# A minibinder against a SleB domain protein

The target is the cell wall hydrolase SleB domain-containing protein from Eubacteriales.

Target sequence: MSESDIRLLARLITAEARGQPYAGQVAVGAVVMNRMRSKSFPDSVRAVIYQPGQFEPVANGHINTEPTETALKAARAAAAGEDPTGGALYFFNPAKTSNAFLWRRPHKVTIGDHRFTS

Starting binder: GIKIKLRYDEKKKVYIVEVTDPKGIIYNYKIEDPTIVAKLLANLVAYALSEEAADKALEKLLKLVKENKGKSPKEILRKMAELLKDLIDIRFVQ

The two are predicted to dock like this:
């Protein structure tokens, strides 16, 4: 992964998980890394993040905000292979989402406010 | 693949990038800054084709935005669509 890919991943983590525990920030990064290795998703960080309809920060422009130092650290950890989710491909905040597709997916772990699923 | 329509909302002063995915689901991106439009389009090229195509597209799109500073938003979008038409399914809509 290039430095620009790590910074893009950190911007996503910042937009999705600012204020979450560090493990939750690594976990958001790990979901992107796990998708890259999955046949069901694109095979680059940029393509996974910009896949239409996948991440709200892309749609609302928050992806263009500078990353926090914590999110940069989490992005590098995820890029190095850290995955506190055991291979999750999705995450959501159960307090904010009633999406049946996400709720039906097999639960892997809850970290902070996020439920991570296969 | 994806289909992209570009338009400009004169009342709200925003660029609209409409993306239709292969299942027919439509996503709308509302953007005030044409530099951000250029970046979004390049990243959609990365999704649809490749990293290499996206990097080349971004370079050309940023140059286009810079060279057309002060020109109408619709002219900028028309030129963006023309620049990318051979790479992806994209068009400018009045």
């Amino acid at each position: 992964m290039s430095e620009s890919d790590i910074r893009l991943l950190a911007r996503l983590i910042t937009a999705e998980a600012r204020g979450q525990p560090y493990a939750g920030q690594v976990a958001v990064g790990a979901v992107v890394m796990n998708r890259m290795r999955s046949k069901s998703f694109p095979d680059s960080v940029r393509a996974v993040i910009y896949q239409p309809g996948q991440f709200e920060p892309v749609a609302n422009g928050h992806i263009n905000t500078e990353p926090t130092e914590t999110a940069l650290k989490a992005a590098r950890a995820a890029a190095a292979g850290e995955d506190p989710t055991g291979g999750a491909l999705y995450f959501f905040n159960p307090a904010k989402t009633s999406n049946a597709f996400l709720w039906r997916r097999p639960h892997k772990v809850t970290i902070g406010d996020h439920r991570f699923t296969s | 693949g994806i289909k992209i329509k570009l338009r400009y909302d004169e009342k709200k002063k925003v660029y609209i990038v409409e993306v239709t995915d292969p299942k027919g689901i439509i996503y709308n991106y509302k953007i005030e800054d044409p530099t951000i439009v250029a970046k979004l389009l390049a990243n959609l090229v990365a999704y649809a084709l490749s990293e290499e195509a996206a990097d080349k597209a971004l370079e050309k799109l940023l140059k286009l935005v810079k060279e057309n500073k002060g020109k109408s938003p619709k002219e900028i979008l028309r030129k963006m669509a023309e620049l990318l038409k051979d790479l992806i399914d994209i068009r400018f809509v009045q």

Plausible as they may be, the structures and binding effects that follow are all computed, and none is measured.

## The fourth strand

We begin with Arg91Glu, which is predicted to make the interaction with the target neither stronger nor weaker. Neither side chain keeps up a contact with the target, which probably explains why reversing the charge matters so little. The starting design remains the running best.

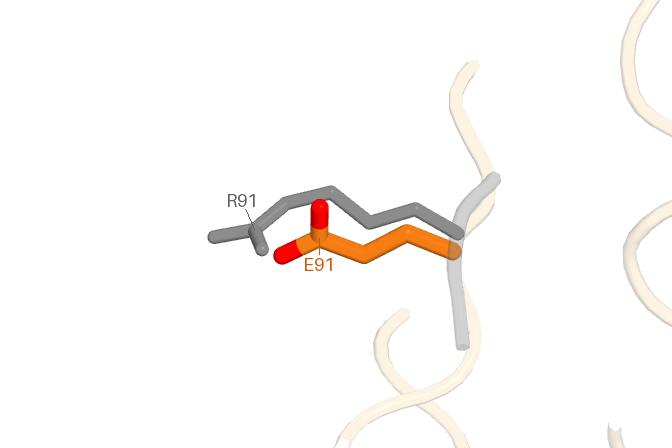
Arg91Glu, with the old side chain in gray and the new in orange; target residues, blue in these close-ups, are too distant to appear. Throughout, dashed lines are the polar contacts of just the one model drawn; the description keeps to bonds found in a majority of the models.

## Around the target's Arg46 and Pro52

In our computational screen, Ala46Glu/Tyr47His/Ala54Gly is predicted to weaken binding sharply. The binder's Ala46 rests against the target's Arg46, which Ala54 only grazes, and Tyr47 spreads across the target's Pro42, Ala47, Gln51 and Pro52. Histidine might cover less of that patch, and glycine can loosen a helix, but the variant has no reliable placement and we cannot separate the causes.

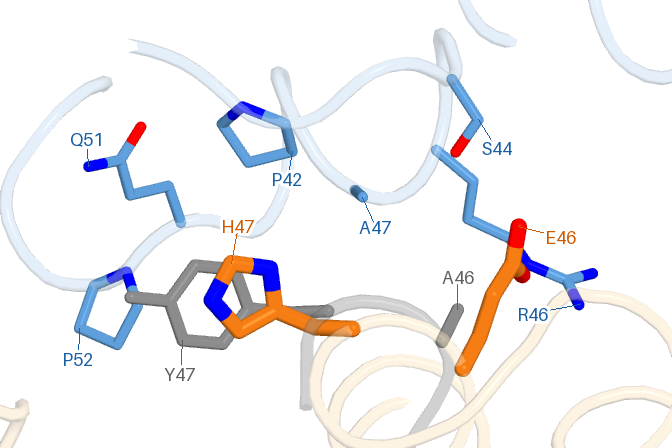
Tyr47His and Ala46Glu, overlaid on the earlier pose near the target's Arg46, Ala47, Gln51 and Pro52.

When Val19Tyr/Asn43Ile/Asp55Leu is modeled, the complex is greatly destabilized, leaving the binder's position uncertain. In the running best, Val19 touches the target's Pro52, Asn43 hydrogen-bonds to its Tyr50, and Asp55 forms a salt bridge with its Arg46. Isoleucine and leucine cannot make those polar bonds, and tyrosine needs more room than valine, so any of these could contribute.

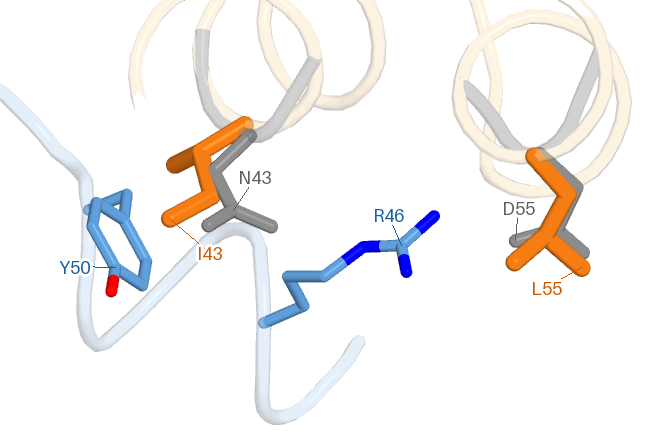
Asn43Ile and Asp55Leu, overlaid on the earlier pose beside the target's Arg46 and Tyr50.

Relative to the running best, Leu44Lys makes the predicted interaction far weaker. Leu44, on the binder's first helix, only brushes the target's Tyr50 and Pro52, yet with lysine no convincing complex emerges. Perhaps the leucine supports the binder's own packing, or this mostly nonpolar spot cannot accommodate a charge.

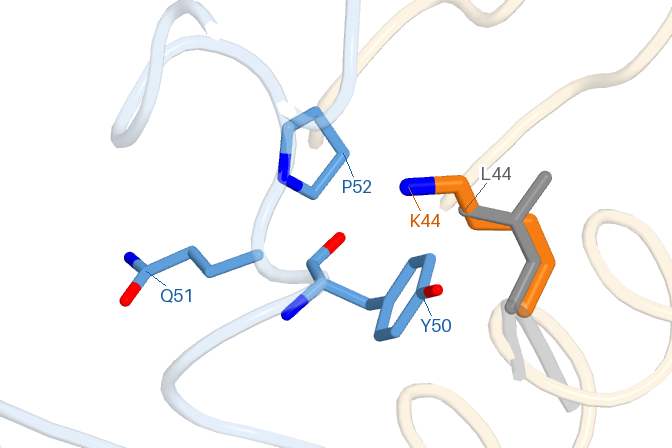
Leu44Lys, overlaid on the earlier pose near the target's Tyr50, Gln51 and Pro52.

Tyr29Phe/Leu44Tyr/Glu51Leu is also predicted to weaken binding severely, with no dependable arrangement to inspect. The binder's Tyr29, which lies against the target's Val58 and Ala59, loses its hydroxyl, and position 44 grows bulkier. Glu51 gives up the carboxylate that hydrogen-bonds to the target's Ser44 and pairs with its Arg46. That looks costly, though this step does not isolate it.

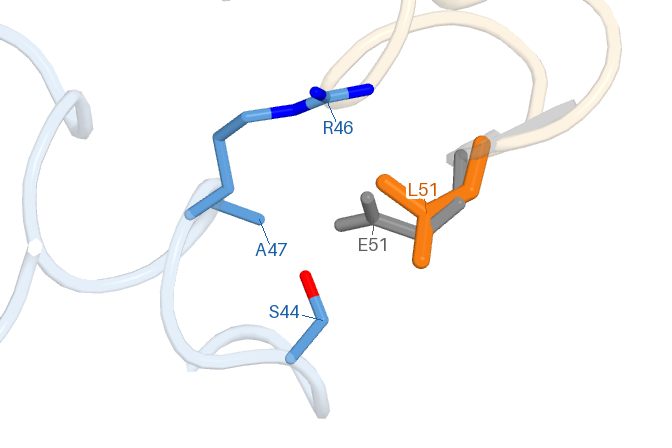
Glu51Leu, overlaid on the earlier pose by the target's Ser44, Arg46 and Ala47.

Modeling Ile36Phe/Leu44Gln/Tyr47Leu gives a much less stable complex of uncertain geometry. The binder's Ile36 has only a glancing contact with the target's Asn64, while position 47 loses the broad ring that reaches from the target's Pro42 to Pro52. Every replacement of Leu44 so far accompanies a large loss, but only lysine has been tried alone.

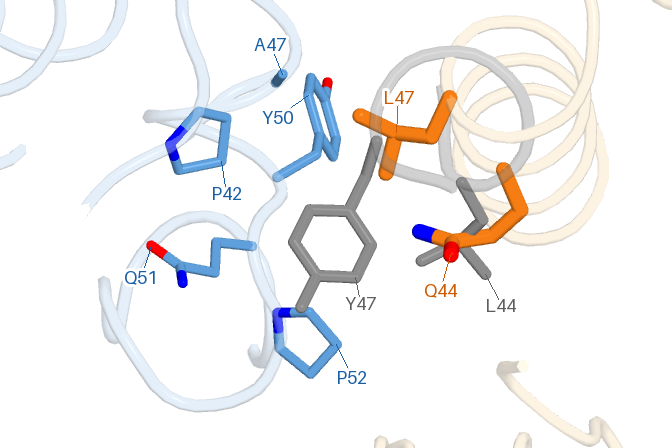
Tyr47Leu and Leu44Gln, with the target's Pro42, Ala47, Tyr50, Gln51 and Pro52.

Against the running best, Ala46Asp/Tyr47Ser/Asp55His makes the expected interaction much weaker, and the binder finds no trustworthy position. Serine is too short to cover tyrosine's patch, and histidine cannot reproduce Asp55's salt bridge with the target's Arg46. If the new acid at position 46 offers that arginine anything, it is apparently not enough.

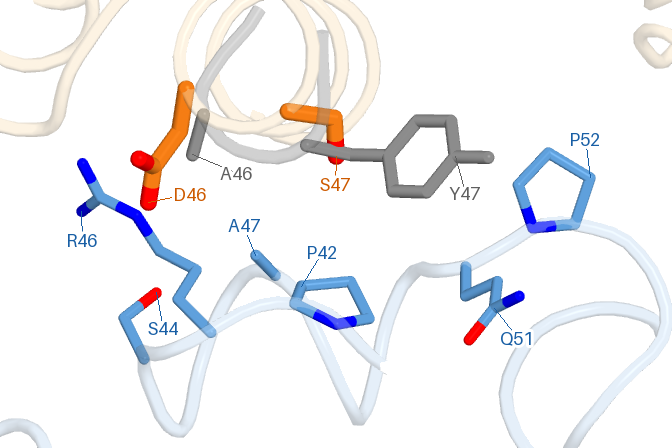
Tyr47Ser and Ala46Asp, overlaid on the earlier pose near the target's Pro42, Arg46, Ala47 and Pro52.

For Val19Gln, the screen predicts a steep drop in binding. The valine, on the binder's second strand, meets the ring of the target's Pro52, and without it the docking becomes unreliable. A compact nonpolar side chain seems to suit this site, which would also fit the earlier result involving tyrosine.

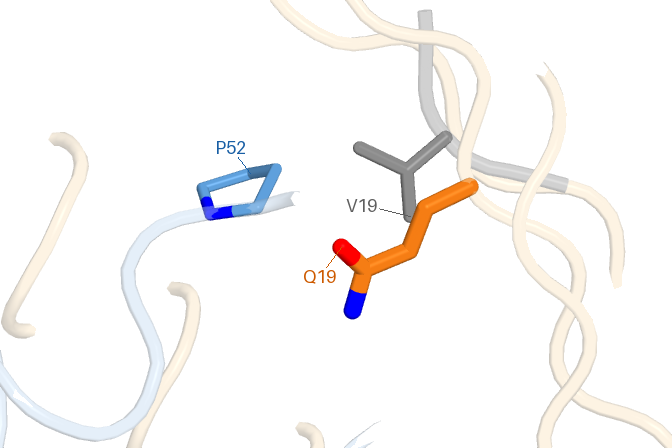
Val19Gln beside the target's Pro52.

When Ala46Glu is modeled alone, the complex is strongly destabilized and has no well-defined geometry. We might expect an acid to welcome the target's Arg46, but the alanine already sits against it, perhaps leaving no room. This change is enough by itself to cause a large loss, so the earlier variants with acids here say little about Tyr47.

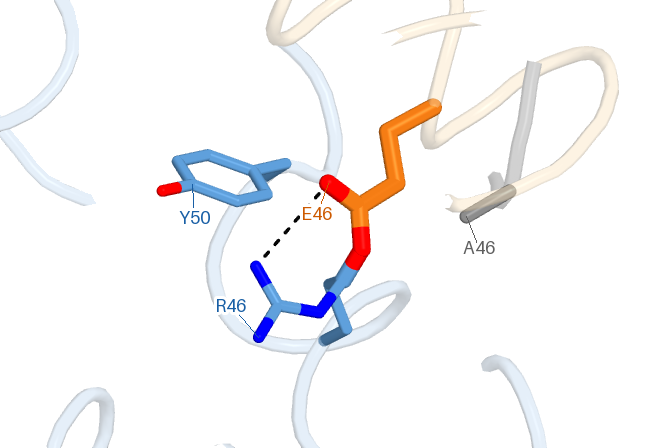
Ala46Glu with the target's Arg46 and Tyr50.

## The first helix and third strand

Relative to the running best, Leu40Phe makes the predicted interaction stronger. Both side chains lean on the target's Tyr50 from the binder's first helix. The partner is the same, so the gain may come from a larger, flatter surface meeting the tyrosine ring. We carry Phe40 forward.

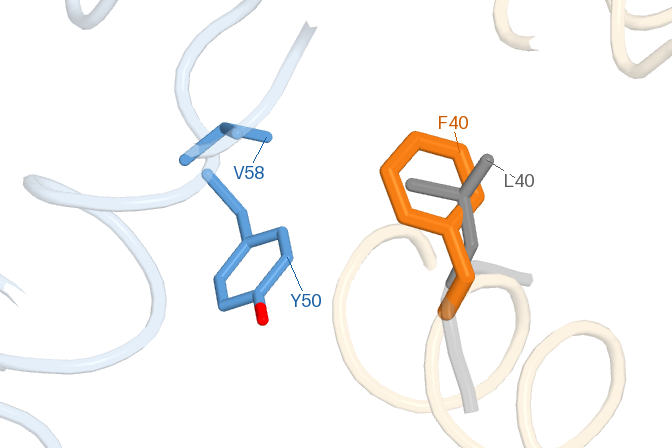
Leu40Phe with the target's Tyr50 and Val58.

In the screen, Ile26Val/Lys30Pro/Pro34Val is predicted to strengthen binding. Binder positions 26 and 34 have no lasting target contact before or after, and the new Pro30 just skims the target's Ala59. These contacts hardly explain the gain. Moving a proline may adjust the backbone, but no single change can take the credit, and all three join the running best.

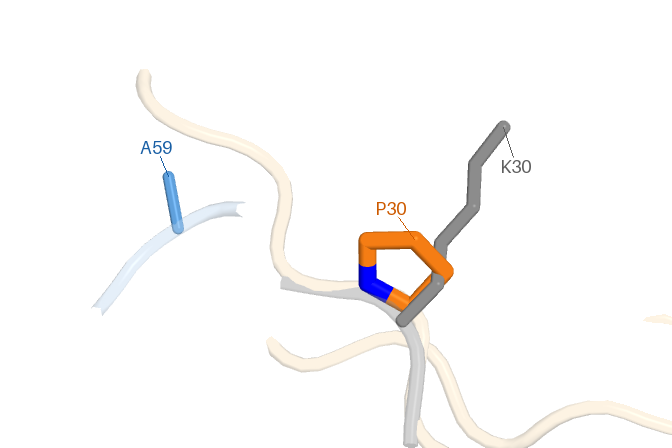
Lys30Pro near the target's Ala59.

With Asn43Val, the modeled complex is heavily destabilized, and the binder cannot be placed with confidence. In the running best, this asparagine hydrogen-bonds to the target's Arg46 and Tyr50. Valine, like the isoleucine tried earlier, lacks the amide and is less comfortable in a helix, and either could underlie the loss.

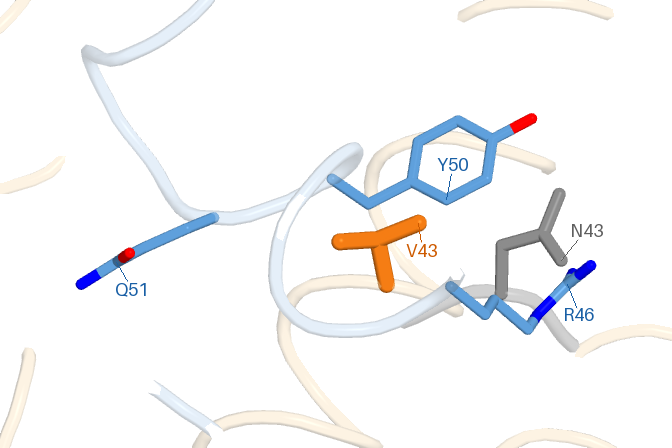
Asn43Val, with the target's Arg46, Tyr50 and Gln51.

Compared with the running best, Tyr27Phe leaves the predicted interaction about as strong. Either ring, reaching from the binder's third strand, lies over the target's Pro52 and Gly53, so the hydroxyl appears dispensable. Tyr27 stays.

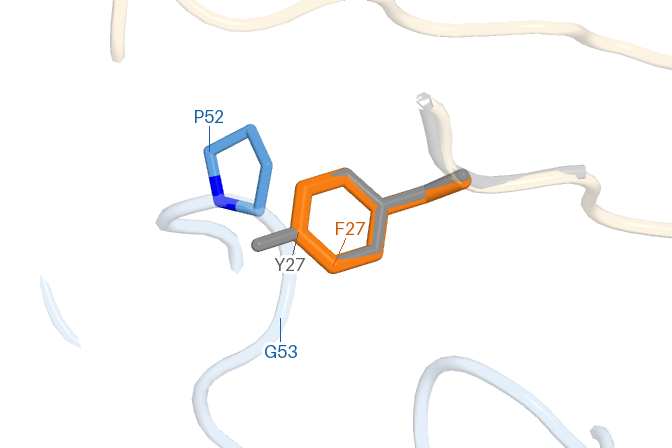
Tyr27Phe with the target's Pro52 and Gly53.

## The charged edge

Ala42Glu is predicted to weaken binding. The binder's alanine scarcely reaches the target's Arg46, whereas glutamate forms a salt bridge with it. Meanwhile, the binder's Glu51 loses its packing against the target's Ser44. The new bridge may disturb an arrangement in which Glu51 and Asp55 already serve that arginine, and we keep Ala42.

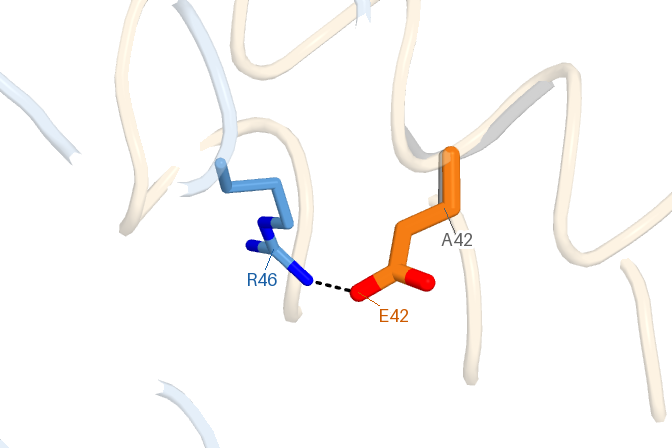
Ala42Glu beside the target's Arg46.

When Asp55Tyr is modeled, the stability of the complex is essentially unaffected. The salt bridge to the target's Arg46 disappears, the tyrosine finds no regular partner, and the binder shifts. Its Phe40 moves from the target's Tyr50 to Val58 and Ala59, and its Ile36 meets the target's Asn60. The binder also loses Tyr29's contact with the target's Val58 and Asn43's hydrogen bond to Tyr50. Gains and losses seem to cancel, and Asp55 stays.

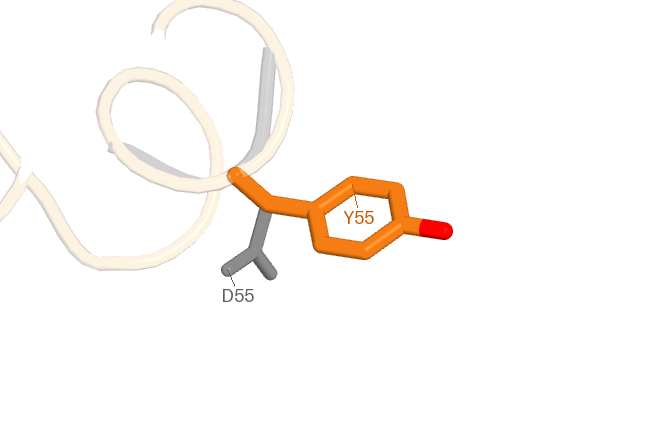
Asp55Tyr, with the old binder overlaid on the new pose and no target residue near enough to show.

Relative to the running best, Ala54Lys makes the predicted interaction stronger. The alanine, on the binder's second helix, grazes the target's Arg46, while the lysine ends up near its Arg11, a like charge that cannot explain the gain. Again the binder shifts, giving up the Tyr29 contact with the target's Val58, and the Phe40 contact and Asn43 hydrogen bond with its Tyr50. In exchange, Ile36 meets the target's Asn60, and Lys39 settles against its Gly61 and Asn64. The benefit probably comes from this new seating, and we keep Lys54.

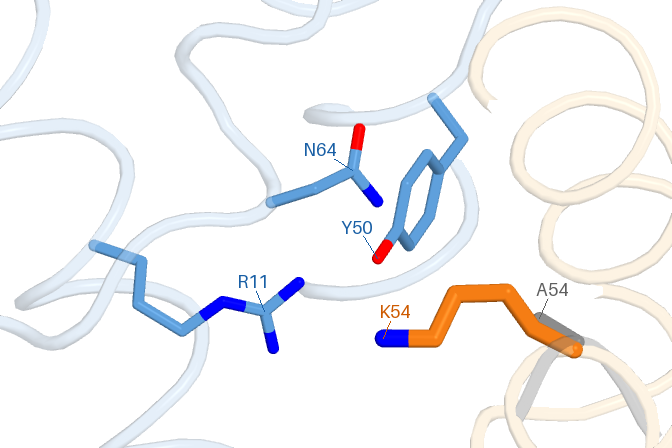
Ala54Lys, with the old binder overlaid on the new pose, near the target's Arg11, Tyr50 and Asn64.

## The whole interface

The best design overall carries Ile26Val/Lys30Pro/Pro34Val/Leu40Phe/Ala54Lys. It is predicted to bind far better than the starting design, with a confidently modeled interface.

Final binder: GIKIKLRYDEKKKVYIVEVTDPKGIVYNYPIEDVTIVAKFLANLVAYALSEEAKDKALEKLLKLVKENKGKSPKEILRKMAELLKDLIDIRFVQ

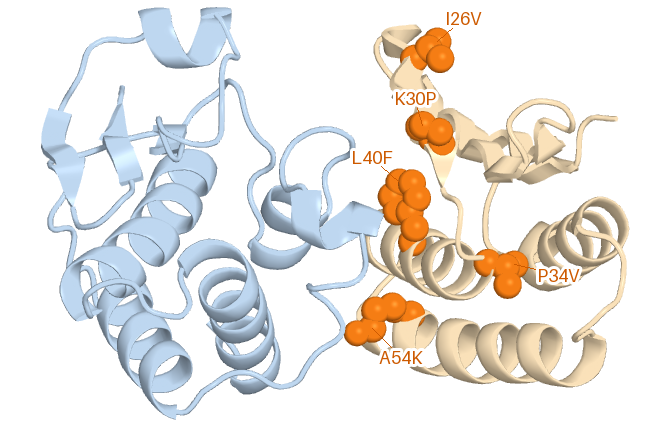
The final complex, with the target in pale blue, the binder in pale orange and the changed side chains as orange spheres.

So what does this target want? The predictions favor nonpolar cover around its Pro52: a compact valine at binder position 19, and tyrosine or phenylalanine at 27. The binder's Tyr47 spans the target's Ala47 and Tyr50 through Pro52, although it is never changed alone. Phenylalanine is favored at 40, where it ends up against the target's Val58 and Ala59, and the binder's Ile36 and Lys39 extend the contact to Asn60, Gly61 and Asn64.

Among polar groups, the predictions favor keeping the binder's Asn43, which now hydrogen-bonds to the target's Asn64 and the backbone of Val58. The binder's Tyr29 bonds to the backbone of the target's Gly53, and its Glu51 pairs with the target's Arg11 and bonds to Tyr50, though neither is tested singly. Lysine is favored at 54, apparently through the shift in pose.

Finally, the predictions favor alanine at binder positions 42 and 46 and leucine at 44. They argue against glutamine at 19, valine at 43, lysine at 44, and extra acids crowding the target's Arg46, even when one makes a salt bridge.